# Nanobody design against a putative serine/threonine protein kinase from Aquificaceae

Target kinase sequence: MRFEEFKSSLENLEKIGEGWRGIVYKAVYNSKQVAVKVAKSPEKEHAIRKEAEILNALKGNHNFPQILVVGEDFFVYEYVEGTPFEKLNLTQKEKLLVYSKLLDIAYYLDSIGISRDEFHDLRKNLLIKSDGNLCLMDFDRATFGKGHNLTQFLQLLRREGLITHEEAISLGKEYRKEPKKTYLHLKTLLERLVQEAT

Starting nanobody (numbered sequentially along the chain): QVQLQESGGGLVQAGGSLRLSCAASGTISSIKYMGWYRQAPGKEREFVAAIESNGKLHYADSVKGRFTISRDNAKNTVYLQMNSLKPEDTAVYYCAVEVYNAEYGVDNEYWGQGTQVTVSS

Predicted structure:
């Protein structure tokens, strides 16, 4: 099904963005607020379908946009309400709680073979929902394959002064050898830092 | 709001070279790509080249091997080196940038005013 045919199922269609690959609309679909991403031209349809495949692999994990419909030249996902991480004035404890959840997201993506580019700088792409849970946005450059999302997350921790440069290198090497062990070590570290922060 | 300023266009003989530049200013954090499009008289605007924030390069088939895109991140400036120019490269060249809009979780493209490139035979 193409977007021109599907369009009649949408109410209150409002263009909210137009990027390199596609146009994004906000709309109502089956009484639900949705976003619809439509290929800008025939040569962009492949990229739109690839992004949809990535999101489909993430379906059921609410740390990611929940895909609803996939077409030939478009896809529909549930509209995500939240505040960008960069716009929040968080306490140190609140930041550490976010980093603990972001560690889980990085490890999950690595475990299912999805590489999300620029995982070391997600300040604008990470939404904090009203319940305190995270939603990671923007998968147009994501790929299937062995990822290093957790390794890139280590660079975020280094920049925040939570680990040293040498520790980031060492943990990255250990992660390649013993991924689960390294993940659990980092989880324990972040949980300890949360307890100490207040 | 993003503001784009192109420069470097002009008249050149076939086989010659030009270097275009585009400086981005304004609310420009989270630029996802910077690139170039062109539009010849009576034709639709077409993609020329882009560089993504991760350094990945994209070229239209008609310019591969002749054009090179590069970026100066410190200046938020993209360059298009155009070599071995042909009369069919004559067009208005537009700079475009893609910025992530965190408020809506979507991408937006911004466009420059264009710079004329004319290649005489």
């Amino acid at each position: 099904m193409r977007f021109e045919e599907f369009k009649s199922s949408l109410e209150n269609l409002e263009k909210i963005g137009e990027g390199w690959r596609g146009i994004v609309y906000k709309a109502v679909y089956n009484s639900k607020q949705v976003a619809v991403k439509v290929a800008k031209s025939p040569e962009k349809e492949h990229a739109i379908r690839k992004e949809a495949e990535i999101l489909n692999a993430l379906k059921g994990n609410h740390n990611f946009p929940q895909i609803l419909v996939v077409g030939e030249d478009f896809f529909v996902y549930e509209y995500v309400e939240g505040t960008p991480f960069e716009k929040l004035n968080l306490t140190q404890k609140e930041k550490l709680l976010v980093y603990s959840k972001l560690l889980d997201i990085a490890y999950y993506l690595d475990s299912i073979g999805i590489s999300r580019d620029e995982f070391h700088d997600l300040r604008k792409n990470l939404l904090i929902k009203s319940d305190g849970n995270l939603c990671l946005m923007d998968f147009d450059r994501a790929t299937f394959g062995k990822g290093h999302n957790l390794t890139q997350f280590l660079q975020l921790l280094r920049r925040e002064g939570l680990i040293t440069h040498e520790e980031a290198i060492s943990l990255g090497k250990e992660y390649r050898k013993e991924p689960k062990k390294t993940y659990l070590h980092l989880k324990t570290l972040l949980e300890r830092l949360v307890q100490e922060a207040t | 709001q993003v503001q784009l300023q192109e420069s470097g266009g002009g008249l050149v003989q076939a086989g010659g070279s030009l270097r275009l530049s585009c400086a981005a200013s304004g609310t420009i954090s989270s630029i996802k790509y910077m690139g170039w499009y062109r539009q010849a008289p009576g034709k639709e605007r077409e993609f020329v080249a882009a560089i993504e924030s991760n350094g990945k390069l994209h070229y239209a088939d008609s310019v591969k091997g002749r054009f090179t895109i590069s970026r100066d991140n410190a200046k938020n400036t993209v360059y298009l080196q155009m070599n071995s120019l042909k009369p069919e490269d004559t067009a208005v060249y537009y700079c475009a940038v893609e910025v992530y809009n965190a408020e809506y979780g979507v991408d937006n493209e911004y466009w420059g005013q264009g710079t004329q490139v004319t290649v005489s035979s």

All structures and binding effects described here were predicted by computation, and none was measured experimentally.

## 1. E109P

Binder E109, in CDR3, made a backbone-to-backbone hydrogen bond with target E18, whose negative charge lay close by. It also rested against target G19 and formed a salt bridge with K40. E109P was expected to weaken binding severely.

The mutant had no reliable pose and was dropped. Proline lacks both a charge and a backbone NH, so it could have disrupted the salt bridge and the backbone pairing together.

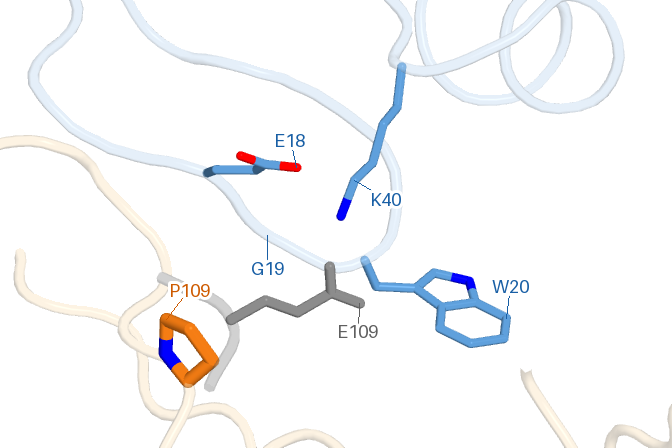
E109P with target E18, G19, W20 and K40, showing the old side chain in gray, the new one in orange and target residues in blue. In every panel, a dashed line is a polar contact in that particular model; the text follows the consensus of the predictions, so the two can differ.

## 2. Y100R

The ring of binder Y100, in CDR3, lay against target K124, N125 and D138. Computationally, the binder carrying Y100R bound much less favorably than the parent sequence.

Its placement was uncertain, and tyrosine stayed. The site may need a broad ring, and a positive charge could have been unwelcome beside target K124.

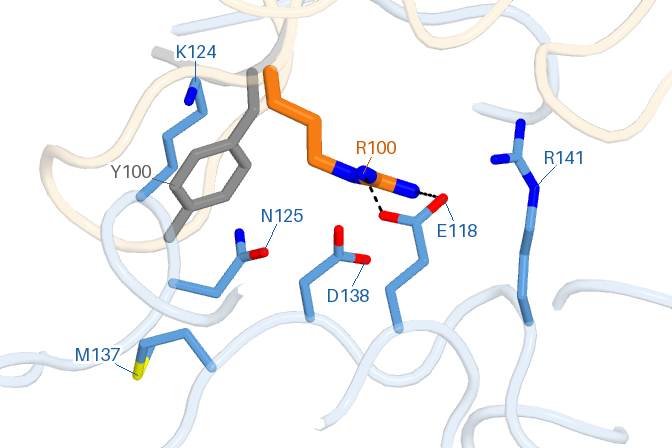
Y100R among target E118, K124, N125, M137, D138 and R141.

## 3. K32R

Binder K32, in CDR1, formed salt bridges with target D138 and D140. K32R was predicted to bind far more loosely than the parent sequence.

No dependable complex emerged, and the change was discarded. Since arginine preserved the charge, its larger, flat tip may have fitted the aspartates less well than lysine's compact amine.

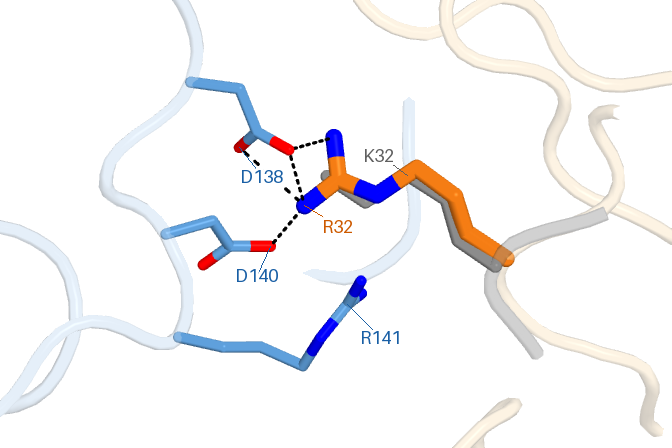
K32R beside target D138, D140 and R141.

## 4. E98L

Binder E98, in CDR3, touched target G19 and W20 and hydrogen-bonded to the W20 backbone, while sitting near the like charge of D140. The predicted effect of E98L, judged against the parent sequence, was a reduction in binding.

The mutant could not be placed with confidence, and glutamate stayed. Losing the hydrogen bond probably cost more than easing the repulsion returned.

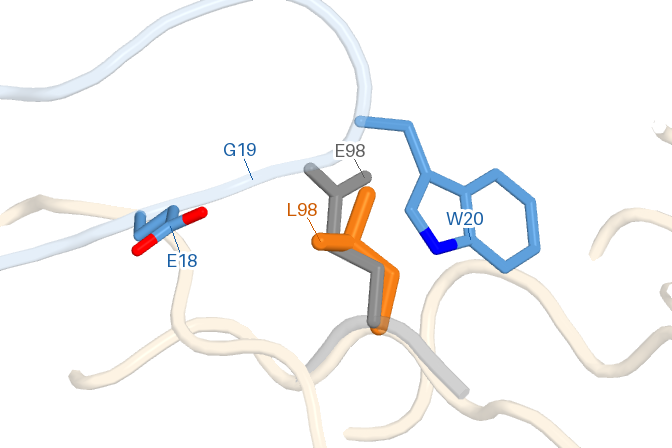
E98L with target E18, G19 and W20.

## 5. E52L

In CDR2, binder E52 leaned on target W20 and formed a salt bridge with R141. E52L was expected to weaken binding.

The new contacts could not be read reliably, and the change was dropped. Leucine could in principle pack against tryptophan, so the missing charge pair was the likelier cause.

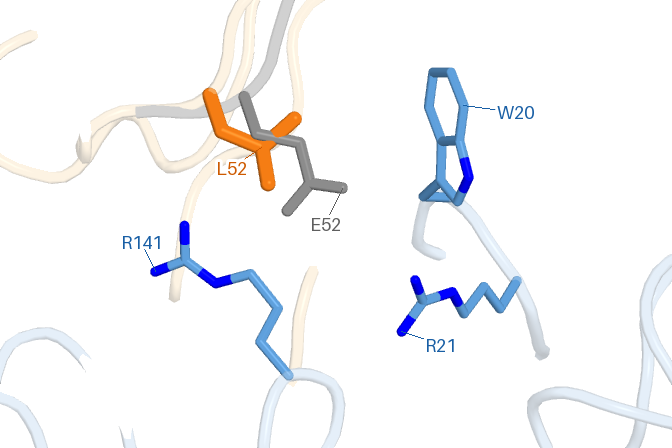
E52L near target W20, R21 and R141.

## 6. K32Y

This change put an aromatic ring in place of the CDR1 lysine that paired with target D138 and D140. In the calculations, the binder carrying K32Y bound far less favorably than the parent sequence.

No convincing pose was found, and lysine stayed. Together with K32R, this suggested that the acidic site needed both lysine's charge and its slender shape.

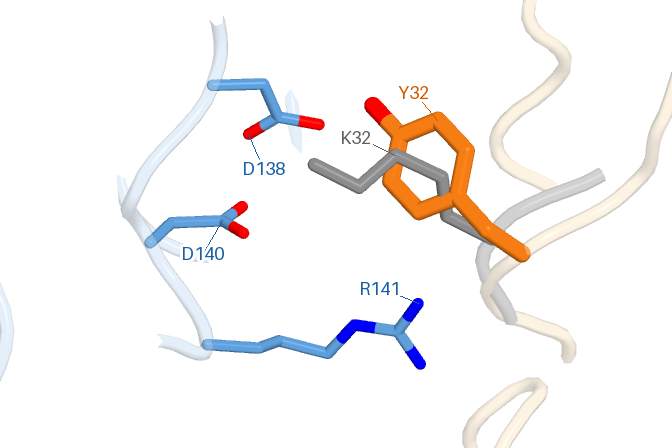
K32Y overlaid on the parent pose, with target D138, D140 and R141.

## 7. D107T

Binder D107, in CDR3, paired its backbone with that of target E18 and held a negative charge near target D138 and D140. D107T was logged with predicted binding about on par with the parent sequence.

Threonine kept the backbone bond and removed the like charge. Binder A102 traded contact with target K124 for K87, while binder E98 and E109 lost their packing against target W20 and G19, respectively. Gains and losses may have cancelled, and the change was not adopted.

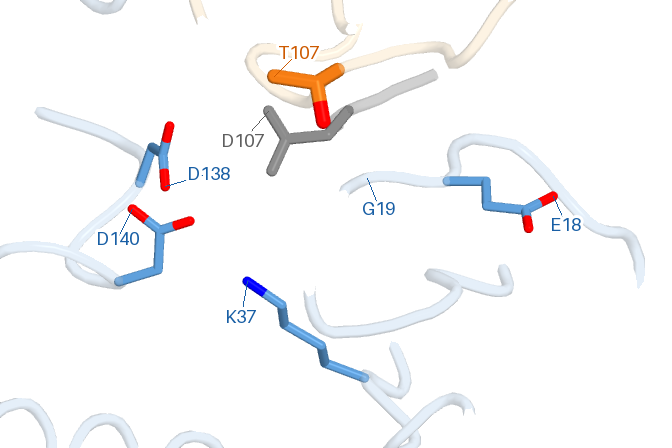
D107T with target E18, G19, K37, D138 and D140.

## 8. V106W

Binder V106, in CDR3, nestled against the target strand residues I16, G17 and V24. The modelled effect of V106W was a large reduction in binding relative to the parent sequence.

The complex was poorly defined, and valine stayed. Tryptophan was probably too bulky for the space along these strands.

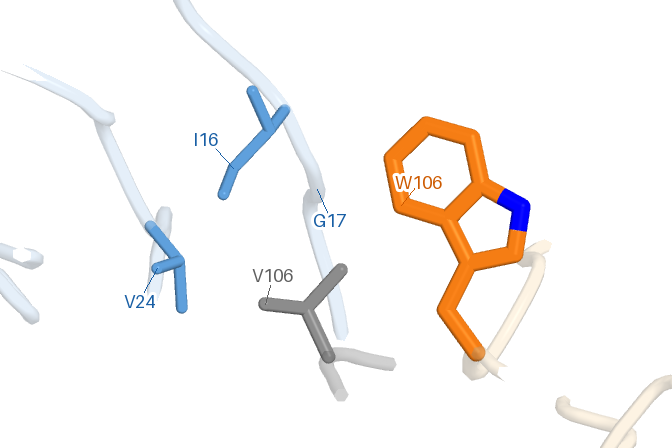
V106W overlaid on the parent pose, with target I16, G17 and V24.

## 9. Y100W

This change enlarged the CDR3 ring that lay against target K124, N125 and D138. Y100W was expected to improve binding.

Tryptophan still touched target K124 and D138, exchanged N125 for M137, and added a hydrogen bond to the K124 backbone. Indole offers a wide nonpolar face and an NH donor without arginine's charge, which plausibly suited this mixed surface. The mutant became the parent sequence.

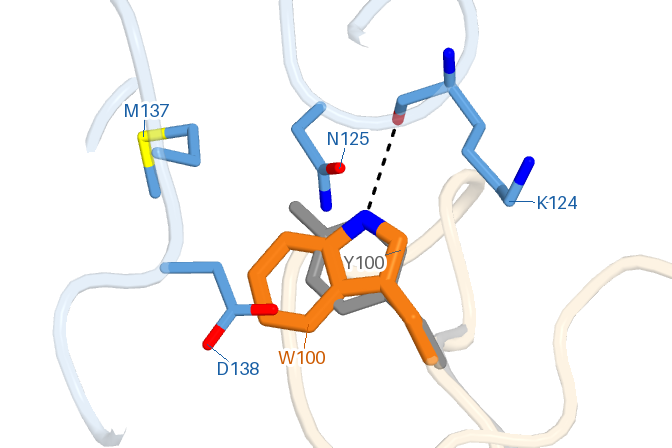
Y100W among target K124, N125, M137 and D138.

## 10. N108I

Binder N108, in CDR3, only grazed target I16, G17 and E18. Computationally, the binder carrying N108I bound much less favorably than the parent sequence.

It gave no trustworthy pose and was discarded. Such light contacts did not explain so large a loss, although a branched, nonpolar side chain might have disturbed the neighboring backbone pairing.

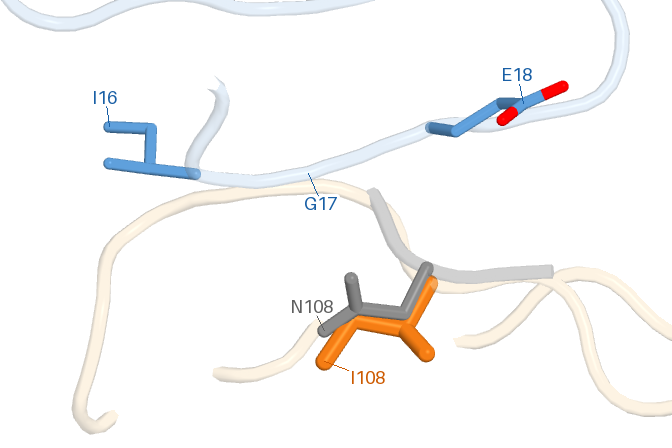
N108I beside target I16, G17 and E18.

## 11. D107G

In the current parent sequence, binder D107 formed a salt bridge with target K37, besides bonding to the E18 backbone and lying near D138 and D140. D107G was predicted to be a tighter binder than the parent sequence.

Glycine kept only the backbone bond. Binder E52 gained a salt bridge with target R21, and binder K32 came near the like charge of target R141. Binder E98 and E109 again lost their packing against target W20 and G19.

Threonine had also removed the charge, without benefit, so glycine's small size or flexibility may have mattered, though the two were tried in different parent sequences. D107G was carried forward with Y100W.

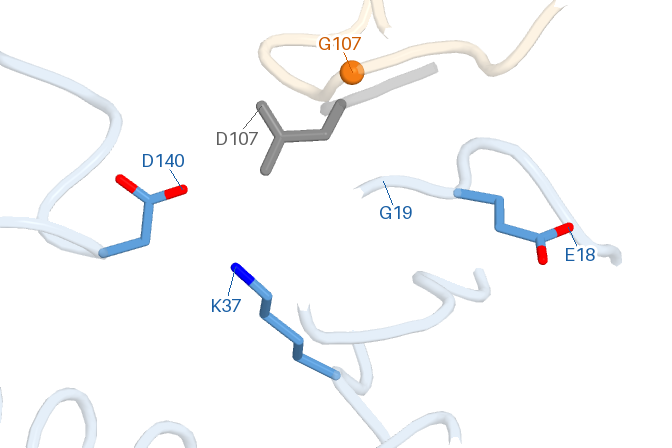
D107G with target E18, G19, K37 and D140.

## 12. E52Y

Binder E52 now formed salt bridges from CDR2 to both target R21 and R141. The predicted effect of E52Y, judged against the parent sequence, was a steep reduction in binding.

The mutant's position was unresolved, and glutamate stayed. As with leucine, a neutral side chain apparently could not replace an acid between these arginines.

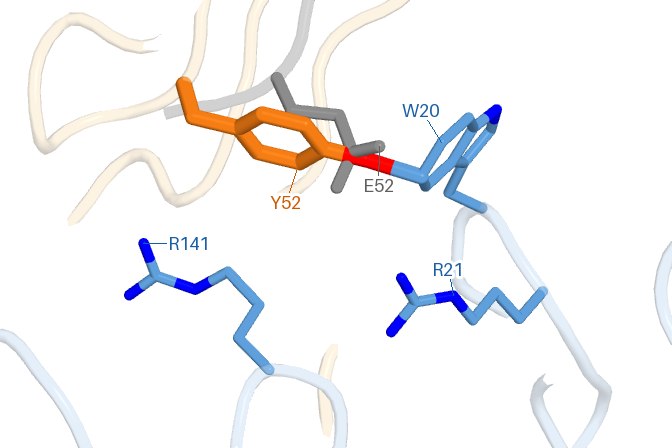
E52Y near target W20, R21 and R141.

## 13. Y104L

Binder Y104, in CDR3, made only glancing contact with target I16 and Y79. Y104L was expected to improve binding.

Leucine brushed the same residues just as lightly, so the contacts did not account for the gain. The change joined the parent sequence.

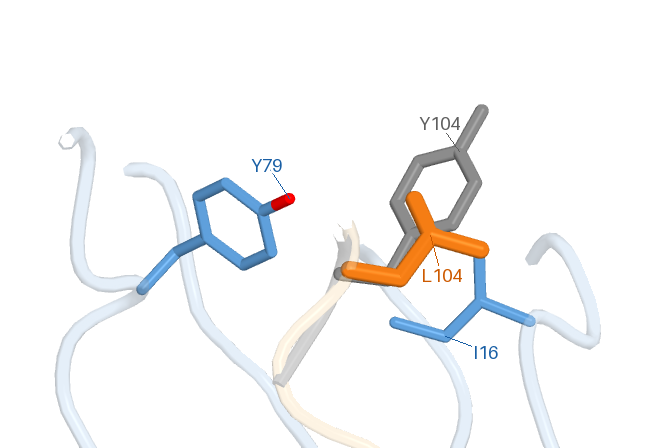
Y104L beside target I16 and Y79.

## 14. E98L

This change recurred in the updated CDR3, where binder E98 still touched target G19, bonded to the W20 backbone and lay near D140. In the calculations, the binder carrying E98L bound far less favorably than the parent sequence.

Again no reliable pose emerged, and glutamate stayed. A loss in both backgrounds supported the inference that this target loop needed a polar partner for its backbone.

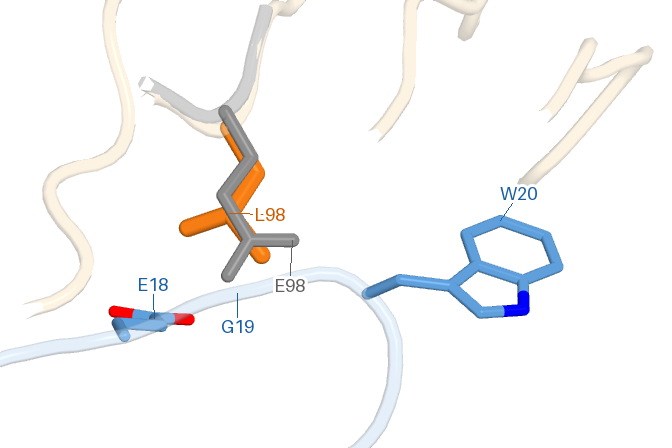
E98L overlaid on the parent pose, with target E18, G19 and W20.

## 15. E109Q

Binder E109, in CDR3, retained its salt bridge with target K40 and its backbone bond with the similarly charged E18. E109Q was predicted to bind more loosely than the parent sequence.

Glutamine kept the backbone bond but met target K40 with only a hydrogen bond. Binder S30 and A102 gained packing against target K124, while hydrogen bonds from binder S29 to target K124 and from binder N108 to target I16 disappeared. The salt bridge, which proline also could not form, seemed to outweigh the nearby repulsion. The change was dropped.

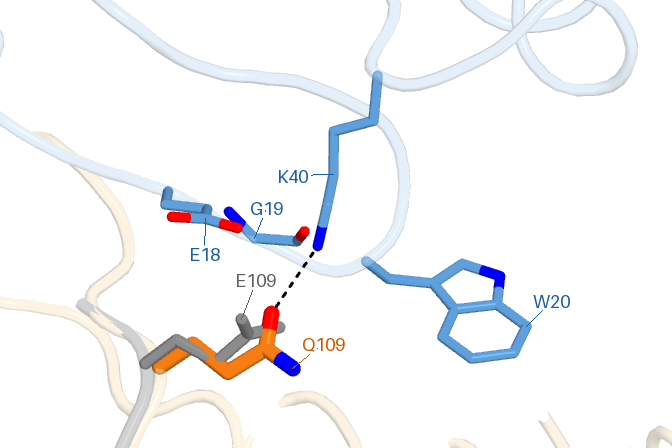
E109Q with target E18, G19, W20 and K40.

## 16. N108Q

Binder N108, in CDR3, by now hydrogen-bonded to the backbone of target I16. The computed effect of N108Q, judged against the parent sequence, was an improvement in binding.

Glutamine made the same bond, so the contacts alone left the gain unexplained. Its longer arm may have positioned the amide more comfortably, whereas isoleucine had no amide to offer. The change was kept.

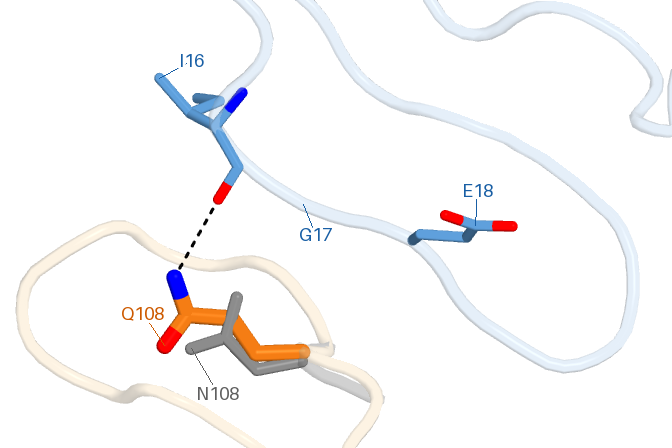
N108Q beside target I16, G17 and E18.

## The resulting design

The best design carried Y100W, Y104L, D107G and N108Q, all in CDR3. It was predicted to bind far better than the starting nanobody, with a confidently modelled interface.

Final sequence: QVQLQESGGGLVQAGGSLRLSCAASGTISSIKYMGWYRQAPGKEREFVAAIESNGKLHYADSVKGRFTISRDNAKNTVYLQMNSLKPEDTAVYYCAVEVWNAELGVGQEYWGQGTQVTVSS

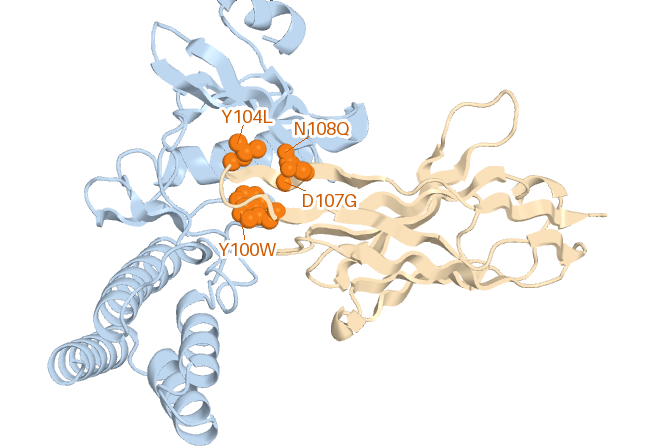
The whole final complex, with the target in pale blue, the binder in pale orange and the side chains that differ from the start as orange spheres.

## What this target wants from a binder

The predictions favored matched charges: binder K32 against target D138 and D140, binder E52 between target R21 and R141, and binder E109 beside target K40. They also favored glutamate at binder position 98, bonded to the target W20 backbone.

Along target I16 to E18, the preferred CDR3 had a compact valine at 106, glycine at 107 and glutamine's long amide at 108, with the backbones of 107 and 109 bonded to target E18. Tryptophan suited binder position 100, against target K124, M137 and D138. Leucine was preferred to tyrosine at binder position 104, for no evident structural reason.

In the final model, binder Y33, F47, A50 and H58 surrounded target W20, binder S53 and N54 bonded to the target loop at D117 and E118, and binder E103 paired with target K87. These positions were never varied, so their preferences remained untested.

The predictions argued against neutralizing the binder's charges at 32, 52, 98 or 109, even where a like charge sat nearby. They also disfavored arginine at 32 or 100, a bulky ring at 106, a branched hydrophobic residue at 108 and proline at 109.